The target is a GCN5-related N-acetyl-transferase from Luteibacter.

Target sequence: MAADIGIRDAPDEGRFIAELGRQSASAWYERNGRVLRFFRVDISQALIENGVGIQLMRVALAQARLQGFLVEPACDFVTEYMRDNPETQDLLTSDGWRMLQRSDNNALTEREISVLRGIAAGLENKQIAERLGLSTETVKEHLSHAMSKLQANNRTHAVAIALKRGFLR

Starting binder: QDEPTDADFEDAYEKAQEAVSGNPDVSLTFDPETGQLVGTISLAAAGSPEVDDVMDQAFNFFYDARRFRLRRRRRRRR

Computed backbone of the complex, before any changes:
């Protein structure tokens, strides 16, 4: 028999929940008027390995939208999900939008943005290095880190994603 | 009270049900009394691209139905 997981809101507990036997996934929230502030996500190892966390967030944000709530991401899991899924970003409060723009492991640094801006201007790595006062090797490192953070396949793709996400003008 | 109509949600739900109907690993239920959406997913398939595609397609119908209402309310709040 295949195991099925139901993902639902549990408003009396202040969480969205998925359960299967002893395995569970929860996205905890507090409600302040028409705002759901998601402050913690707990997912058992087996459920995260099977991709249940992504589906938990899909149901949670769809439900928030249906009921007319705005969302404030106050933990890394929800912040990264909404950053990676731009169609959800119209649910953000102003504070939530600022949280998405804050520096973290997945946010582009000022150096990384400067490198991408140079690529968008058609500069070679050597020219970017001269402009920024860096070695060519350091420019390559910043580009590599930026591509990893943007999940880009190449430098042209990285610029396109950065423009789309508002890191570049 | 500027709420979506029952017809708006029922139309979105019917379209979402059509989107998931061809995939045995996914089902949706919507309780109009509570407004609760429940997604049921086969554990083995929860991370598959096929389930991702079907869930995205289905939930976009709910997104589109509600998004129009939210945008109109924001414009009126000048």
């Amino acid at each position: 028999m295949a195991a099925d997981i139901g993902i639902r809101d549990a408003p009396d507990e202040g969480r969205f929940i998925a359960e299967l036997g002893r395995q569970s996934a929860s996205a905890w929230y507090e409600r302040n008027g028409r705002v759901l502030r998601f402050f913690r996500v707990d997912i058992s190892q087996a459920l995260i390995e099977n991709g249940v966390g992504i589906q938990l967030m899909r149901v949670a944000l769809a439900q928030a939208r249906l009921q007319g709530f705005l969302v404030e991401p106050a933990c890394d899991f929800v912040t990264e999900y909404m950053r990676d899924n731009p169609e959800t970003q119209d649910l953000l409060t102003s504070d939530g939008w600022r949280m998405l723009q804050r520096s973290d492991n997945n946010a582009l640094t000022e150096r990384e943005i400067s490198v991408l801006r140079g690529i968008a201007a058609g500069l070679e790595n050597k020219q970017i290095a001269e402009r920024l006062g860096l070695s060519t090797e350091t420019v390559k490192e910043h580009l590599s880190h930026a591509m990893s953070k943007l999940q880009a396949n190449n430098r042209t793709h990285a610029v396109a994603i950065a423009l789309k996400r508002g890191f570049l003008r | 009270q500027d709420e979506p109509t029952d017809a708006d949600f029922e139309d979105a739900y019917e379209k979402a049900q059509e989107a998931v109907s061809g995939n045995p690993d996914v089902s949706l239920t919507f309780d109009p009394e509570t407004g609760q959406l429940v997604g049921t997913i086969s554990l083995a398939a929860a991370g598959s691209p096929e389930v991702d595609d079907v869930m995205d397609q289905a939930f976009n119908f709910f997104y589109d139905a509600r998004r129009f209402r939210l945008r109109r309310r924001r414009r009126r709040r000048r």

All structures and binding changes here are computational predictions, not laboratory measurements.

## Design 1

Problem: What does asparagine in place of Asp52, in the binder's second helix, do to binding?

Solution: It is predicted to improve binding. Aspartate hydrogen-bonds to target Gln55 and forms a salt bridge with Arg58, while asparagine hydrogen-bonds to both. A neutral amide may suffice because binder Asp56 already pairs with that arginine. The swap is kept.

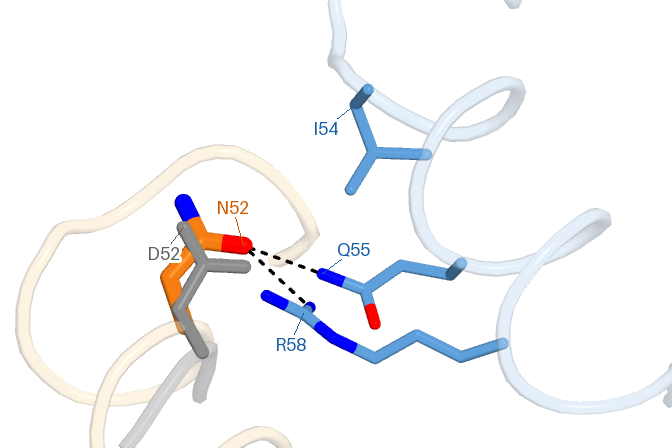
Asparagine (orange) in place of Asp52 (gray), with target Gln55 and Arg58 (blue). Here and below, any dashes link polar atoms that lie close in one sampled model; some don't hold up in repeat predictions, and the text doesn't count them.

## Design 2

Problem: How does isoleucine in place of Gly39, in the binder's second strand, fare?

Solution: Predicted affinity rises. The backbone hydrogen bond to target Ile7 persists, and the new side chain meets target Val59. The binder shifts, losing hydrogen bonds to target Asp9 and Gln63, but added nonpolar packing plausibly outweighs them. Ile39 carries forward.

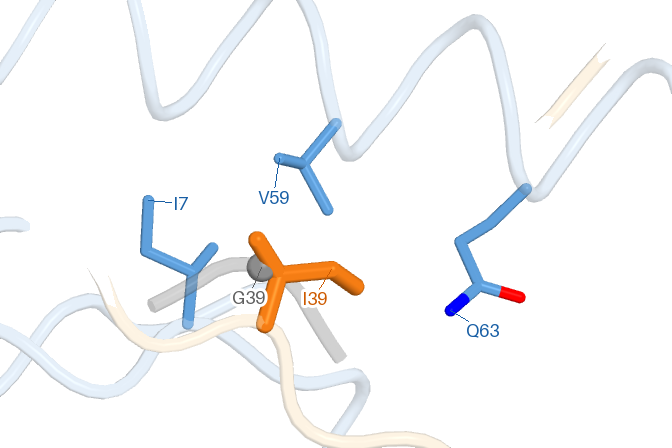
Isoleucine in place of Gly39, with target Ile7, Val59 and Gln63.

## Design 3

Problem: What about leucine in place of the binder's new Ile39?

Solution: Predicted affinity is about level with the best design so far. Although the binder shifts, leucine keeps the backbone bond and rests against target Ile7 and Val59, suggesting that either aliphatic shape serves. Ile39 stays.

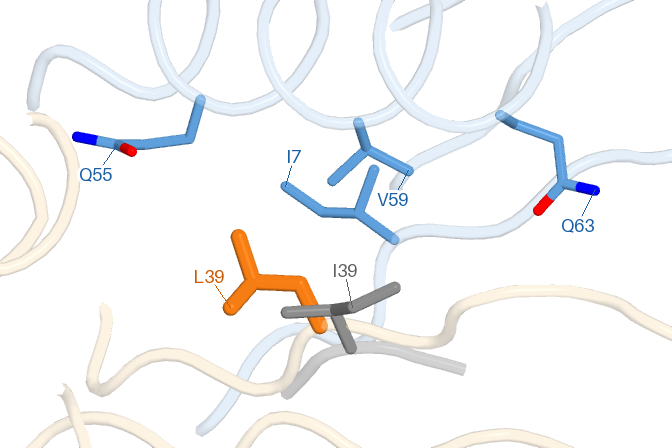
Leucine in place of Ile39, with target Ile7 and Val59.

## Design 4

Problem: What follows from asparagine in place of Leu43, in the loop after the binder's second strand?

Solution: The design is expected to be a weaker binder. Leucine lies against target Ala3, Ile5 and Asn50. Asparagine hydrogen-bonds to Asn50 and reaches target Leu20, but leaves Ile5 as the binder moves. A polar bond seems a poor trade for that hydrophobic contact, and Leu43 remains.

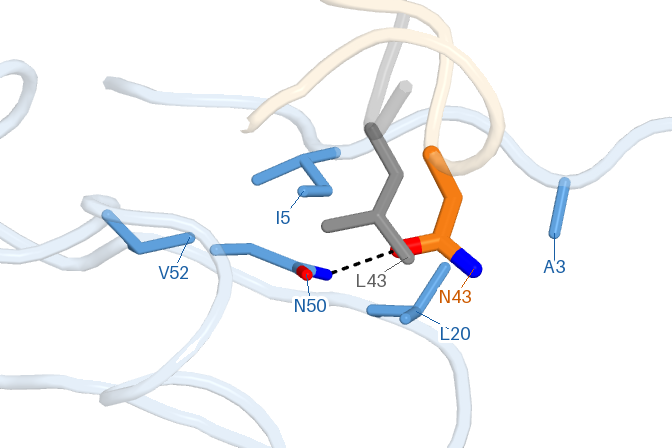
Asparagine in place of Leu43, with target Ile5, Leu20 and Asn50.

## Design 5

Problem: How does arginine in place of Ile41, in the binder's second strand, affect binding?

Solution: Predicted affinity falls sharply. Isoleucine pairs its backbone with target Ile5 and leans on target Gln55. The arginine complex cannot be modelled reliably, so its contacts are unknown; a long, charged side chain may not fit here. Ile41 is retained.

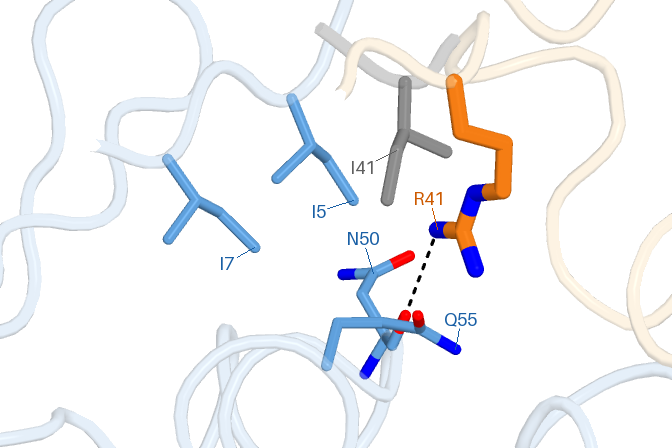
Arginine in place of Ile41, with target Ile5, Ile7 and Gln55.

## Design 6

Problem: What does tyrosine in place of Phe62, in the binder's second helix, do?

Solution: It is predicted to impair binding greatly. Both rings touch target Leu66, but neighbouring binder Tyr63 loses its contact with Leu66 and its hydrogen bond to target Ala62. The added hydroxyl may suit this nonpolar spot poorly, though the contacts hardly explain so large an effect. Phe62 stays.

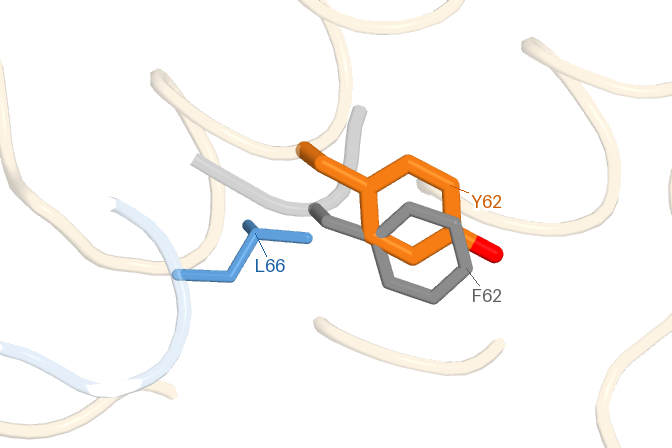
Tyrosine in place of Phe62, with target Leu66.

## Design 7

Problem: With Ile39 now in the binder, what happens with aspartate in place of its Asn52?

Solution: The design is predicted to bind far more weakly. Aspartate keeps the hydrogen bond to target Gln55 and regains the Arg58 salt bridge, but packing against that arginine is lost and the binder shifts. As in Design 1, the predictions prefer the amide to an extra charge pair. Asn52 is retained.

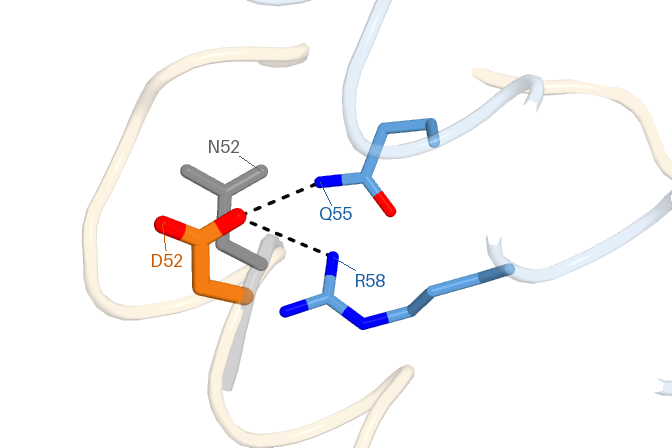
Aspartate in place of Asn52, the old binder overlaid on the new pose, with target Gln55 and Arg58.

## Design 8

Problem: How does leucine in place of Gln36, in the binder's second strand, fare?

Solution: The predicted effect is negative. Both side chains touch target Asp9 and Pro11, so the local contacts offer little explanation. A polar group may be more comfortable beside the charged aspartate. Gln36 remains.

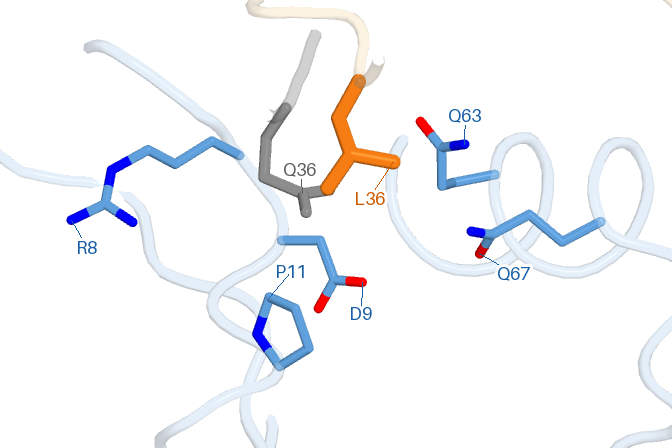
Leucine in place of Gln36, with target Asp9 and Pro11.

## Design 9

Problem: What comes of tyrosine in place of Leu43 in the binder's loop?

Solution: Predicted affinity falls. Tyrosine keeps leucine's partners, adds target Leu20 and Leu47, and forms hydrogen bonds with target Ala46 and Asn50. However, the binder shifts and sheds packing at target Arg8, Arg58 and Leu66, so accommodating the ring may cost more elsewhere than it gains locally. Leu43 stays.

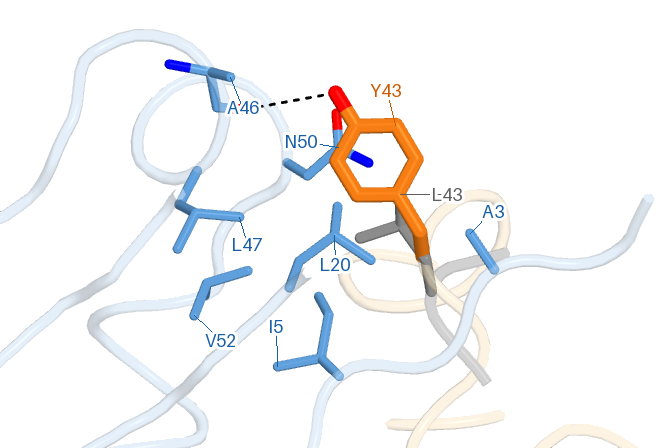
Tyrosine in place of Leu43, with target Leu20, Ala46, Leu47 and Asn50.

## Design 10

Problem: What is the effect of leucine in place of the binder's Phe62?

Solution: This design is predicted to bind more weakly. Leucine still reaches target Leu66, while contacts elsewhere rearrange. Together with the tyrosine result, this suggests a preference for a wholly nonpolar aromatic ring. Phe62 is kept.

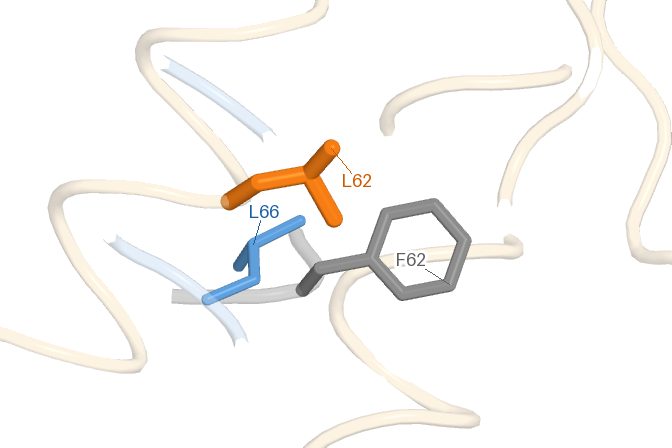
Leucine in place of Phe62, with target Leu66.

## Design 11

Problem: What does valine in place of Ala46, in the binder's loop, do?

Solution: The design is expected to be a stronger binder. Alanine offers a backbone hydrogen bond to target Gln55, whereas valine nestles against target Gly51, Val52 and Gln55, probably filling space left open. Binder Gly47 takes over the backbone bond, and binder Ser42 gains a hydrogen bond to target Asp4. This becomes the best design so far.

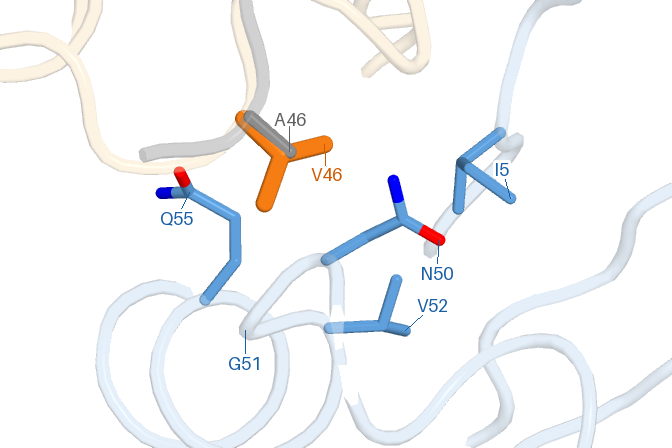
Valine in place of binder Ala46, with target Gly51, Val52 and Gln55.

## Design 12

Problem: What about histidine in place of the binder's new Val46?

Solution: The predicted effect is strongly negative. Histidine reaches target Ile5 and hydrogen-bonds to the backbone of target Asn50, but gives up Val52. Binder hydrogen bonds to target Asp4 and Gln55 also disappear, suggesting that the larger, polar ring unsettles the loop's fit. Val46 stays.

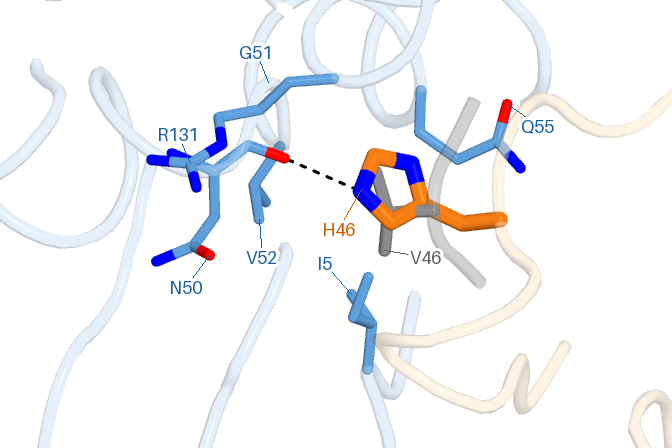
Histidine in place of Val46, with target Ile5, Asn50, Val52 and Gln55.

## Design 13

Problem: How does methionine in place of Tyr63, in the binder's second helix, fare?

Solution: Predicted binding is essentially unchanged. Methionine loses the hydrogen bond to the backbone of target Ala62 but still covers target Arg65 and Leu66, so that bond appears dispensable. Tyr63 remains.

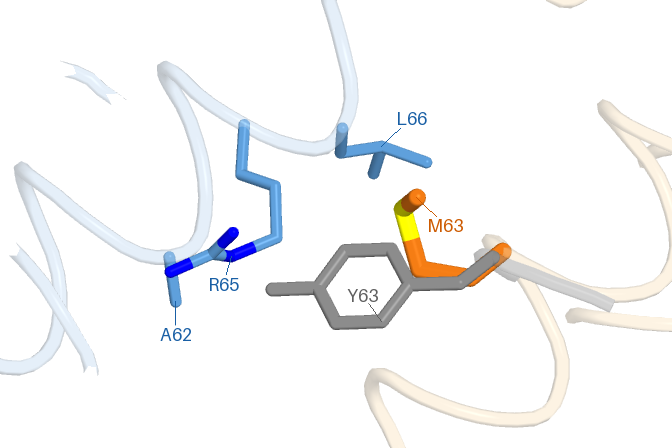
Methionine in place of Tyr63, with target Ala62, Arg65 and Leu66.

## Design 14

Problem: What follows from lysine in place of Ser42, in the binder's second strand?

Solution: The predicted effect is neutral. Serine hydrogen-bonds to target Asp4, while lysine only grazes target Ala3 and Asp4, forming no salt bridge despite its opposite charge. The serine's bond apparently contributes little. Ser42 is retained.

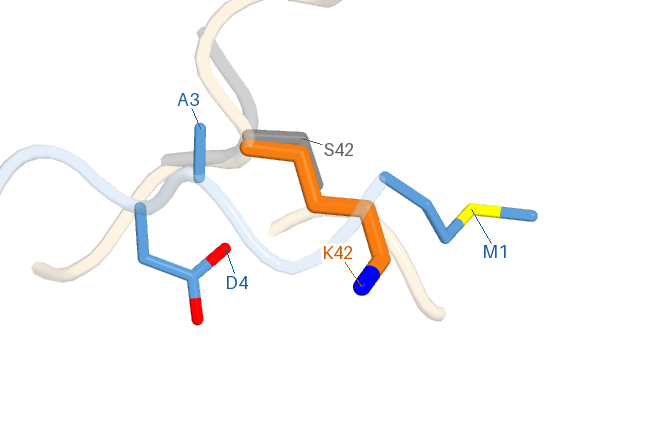
Lysine in place of Ser42, with target Ala3 and Asp4.

## Design 15

Problem: What does serine in place of Arg66, in the binder's second helix, do?

Solution: Predicted affinity holds about steady. Arginine touches target Leu66 and hydrogen-bonds to its backbone, but sits near the positive target Arg34. Serine scarcely reaches Leu66, so lost contact and relieved repulsion may cancel. Arg66 stays.

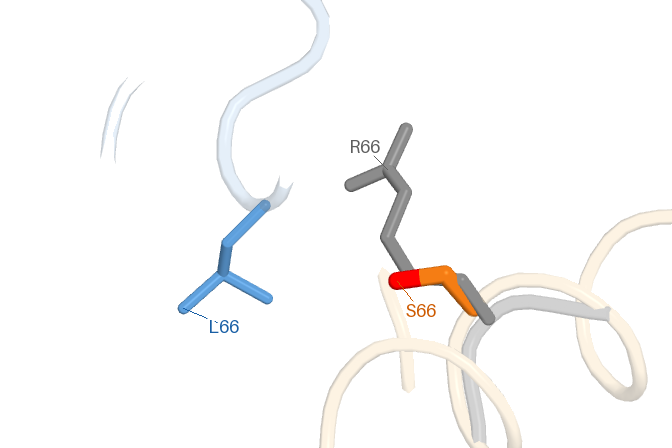
Serine in place of binder Arg66, with target Leu66.

## Design 16

Problem: How does alanine in place of Val38, in the binder's second strand, affect binding?

Solution: The design is predicted to bind about as tightly as the best design so far. Valine rests on target Arg8, which alanine merely brushes. New hydrogen bonds from the binder's backbone to target Gln63 and Gln67 may compensate. Val38 remains.

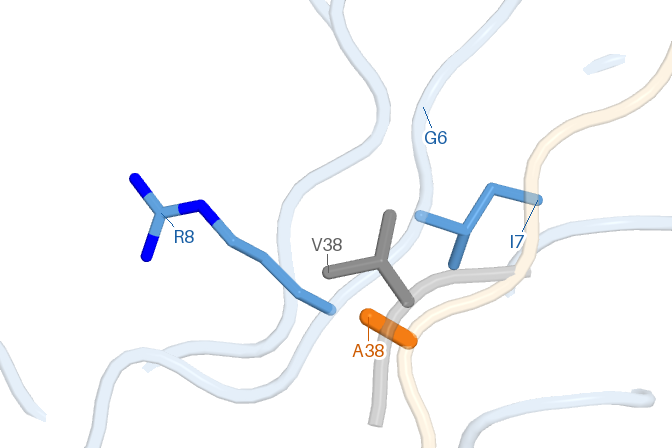
Alanine in place of Val38, with target Ile7 and Arg8.

## What the target wants

The overall best is Design 11, with isoleucine in place of Gly39, valine in place of Ala46 and asparagine in place of Asp52. It is predicted to bind far more tightly than the starting binder.

Final binder: QDEPTDADFEDAYEKAQEAVSGNPDVSLTFDPETGQLVITISLAAVGSPEVNDVMDQAFNFFYDARRFRLRRRRRRRR

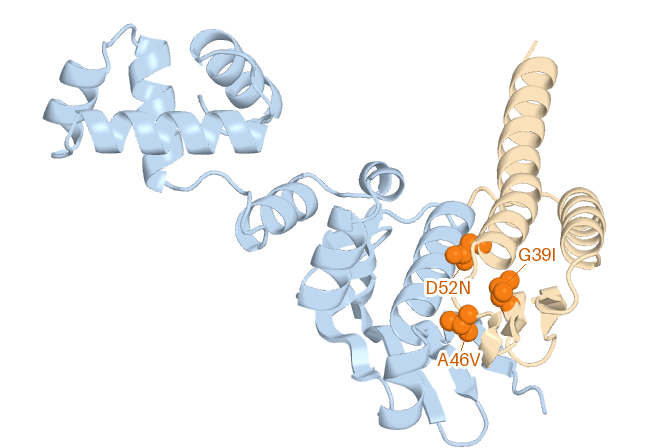
The final complex, with the target pale blue, the binder pale orange and the changed side chains as orange spheres.

The predictions favor a binder strand and loop whose backbone pairs with target Ala3, Ile5 and Ile7, supported by aliphatic side chains: isoleucine or leucine at 39, isoleucine at 41, leucine at 43 and valine at 46. Polar glutamine is preferred to leucine at binder position 36. On the binder's helix, they favor neutral asparagine at 52, facing target Gln55 and Arg58, and phenylalanine at 62, against target Leu66. Binder positions 38, 42, 63 and 66 each tolerate the one swap tried.

The predictions argue against charge at binder positions 41 (arginine) and 52 (aspartate), polar or bulky replacements at 43 and 46, and either adding a hydroxyl or removing the ring at 62. Overall, they favor snug nonpolar packing over extra polar bonds that disturb the rest of the interface.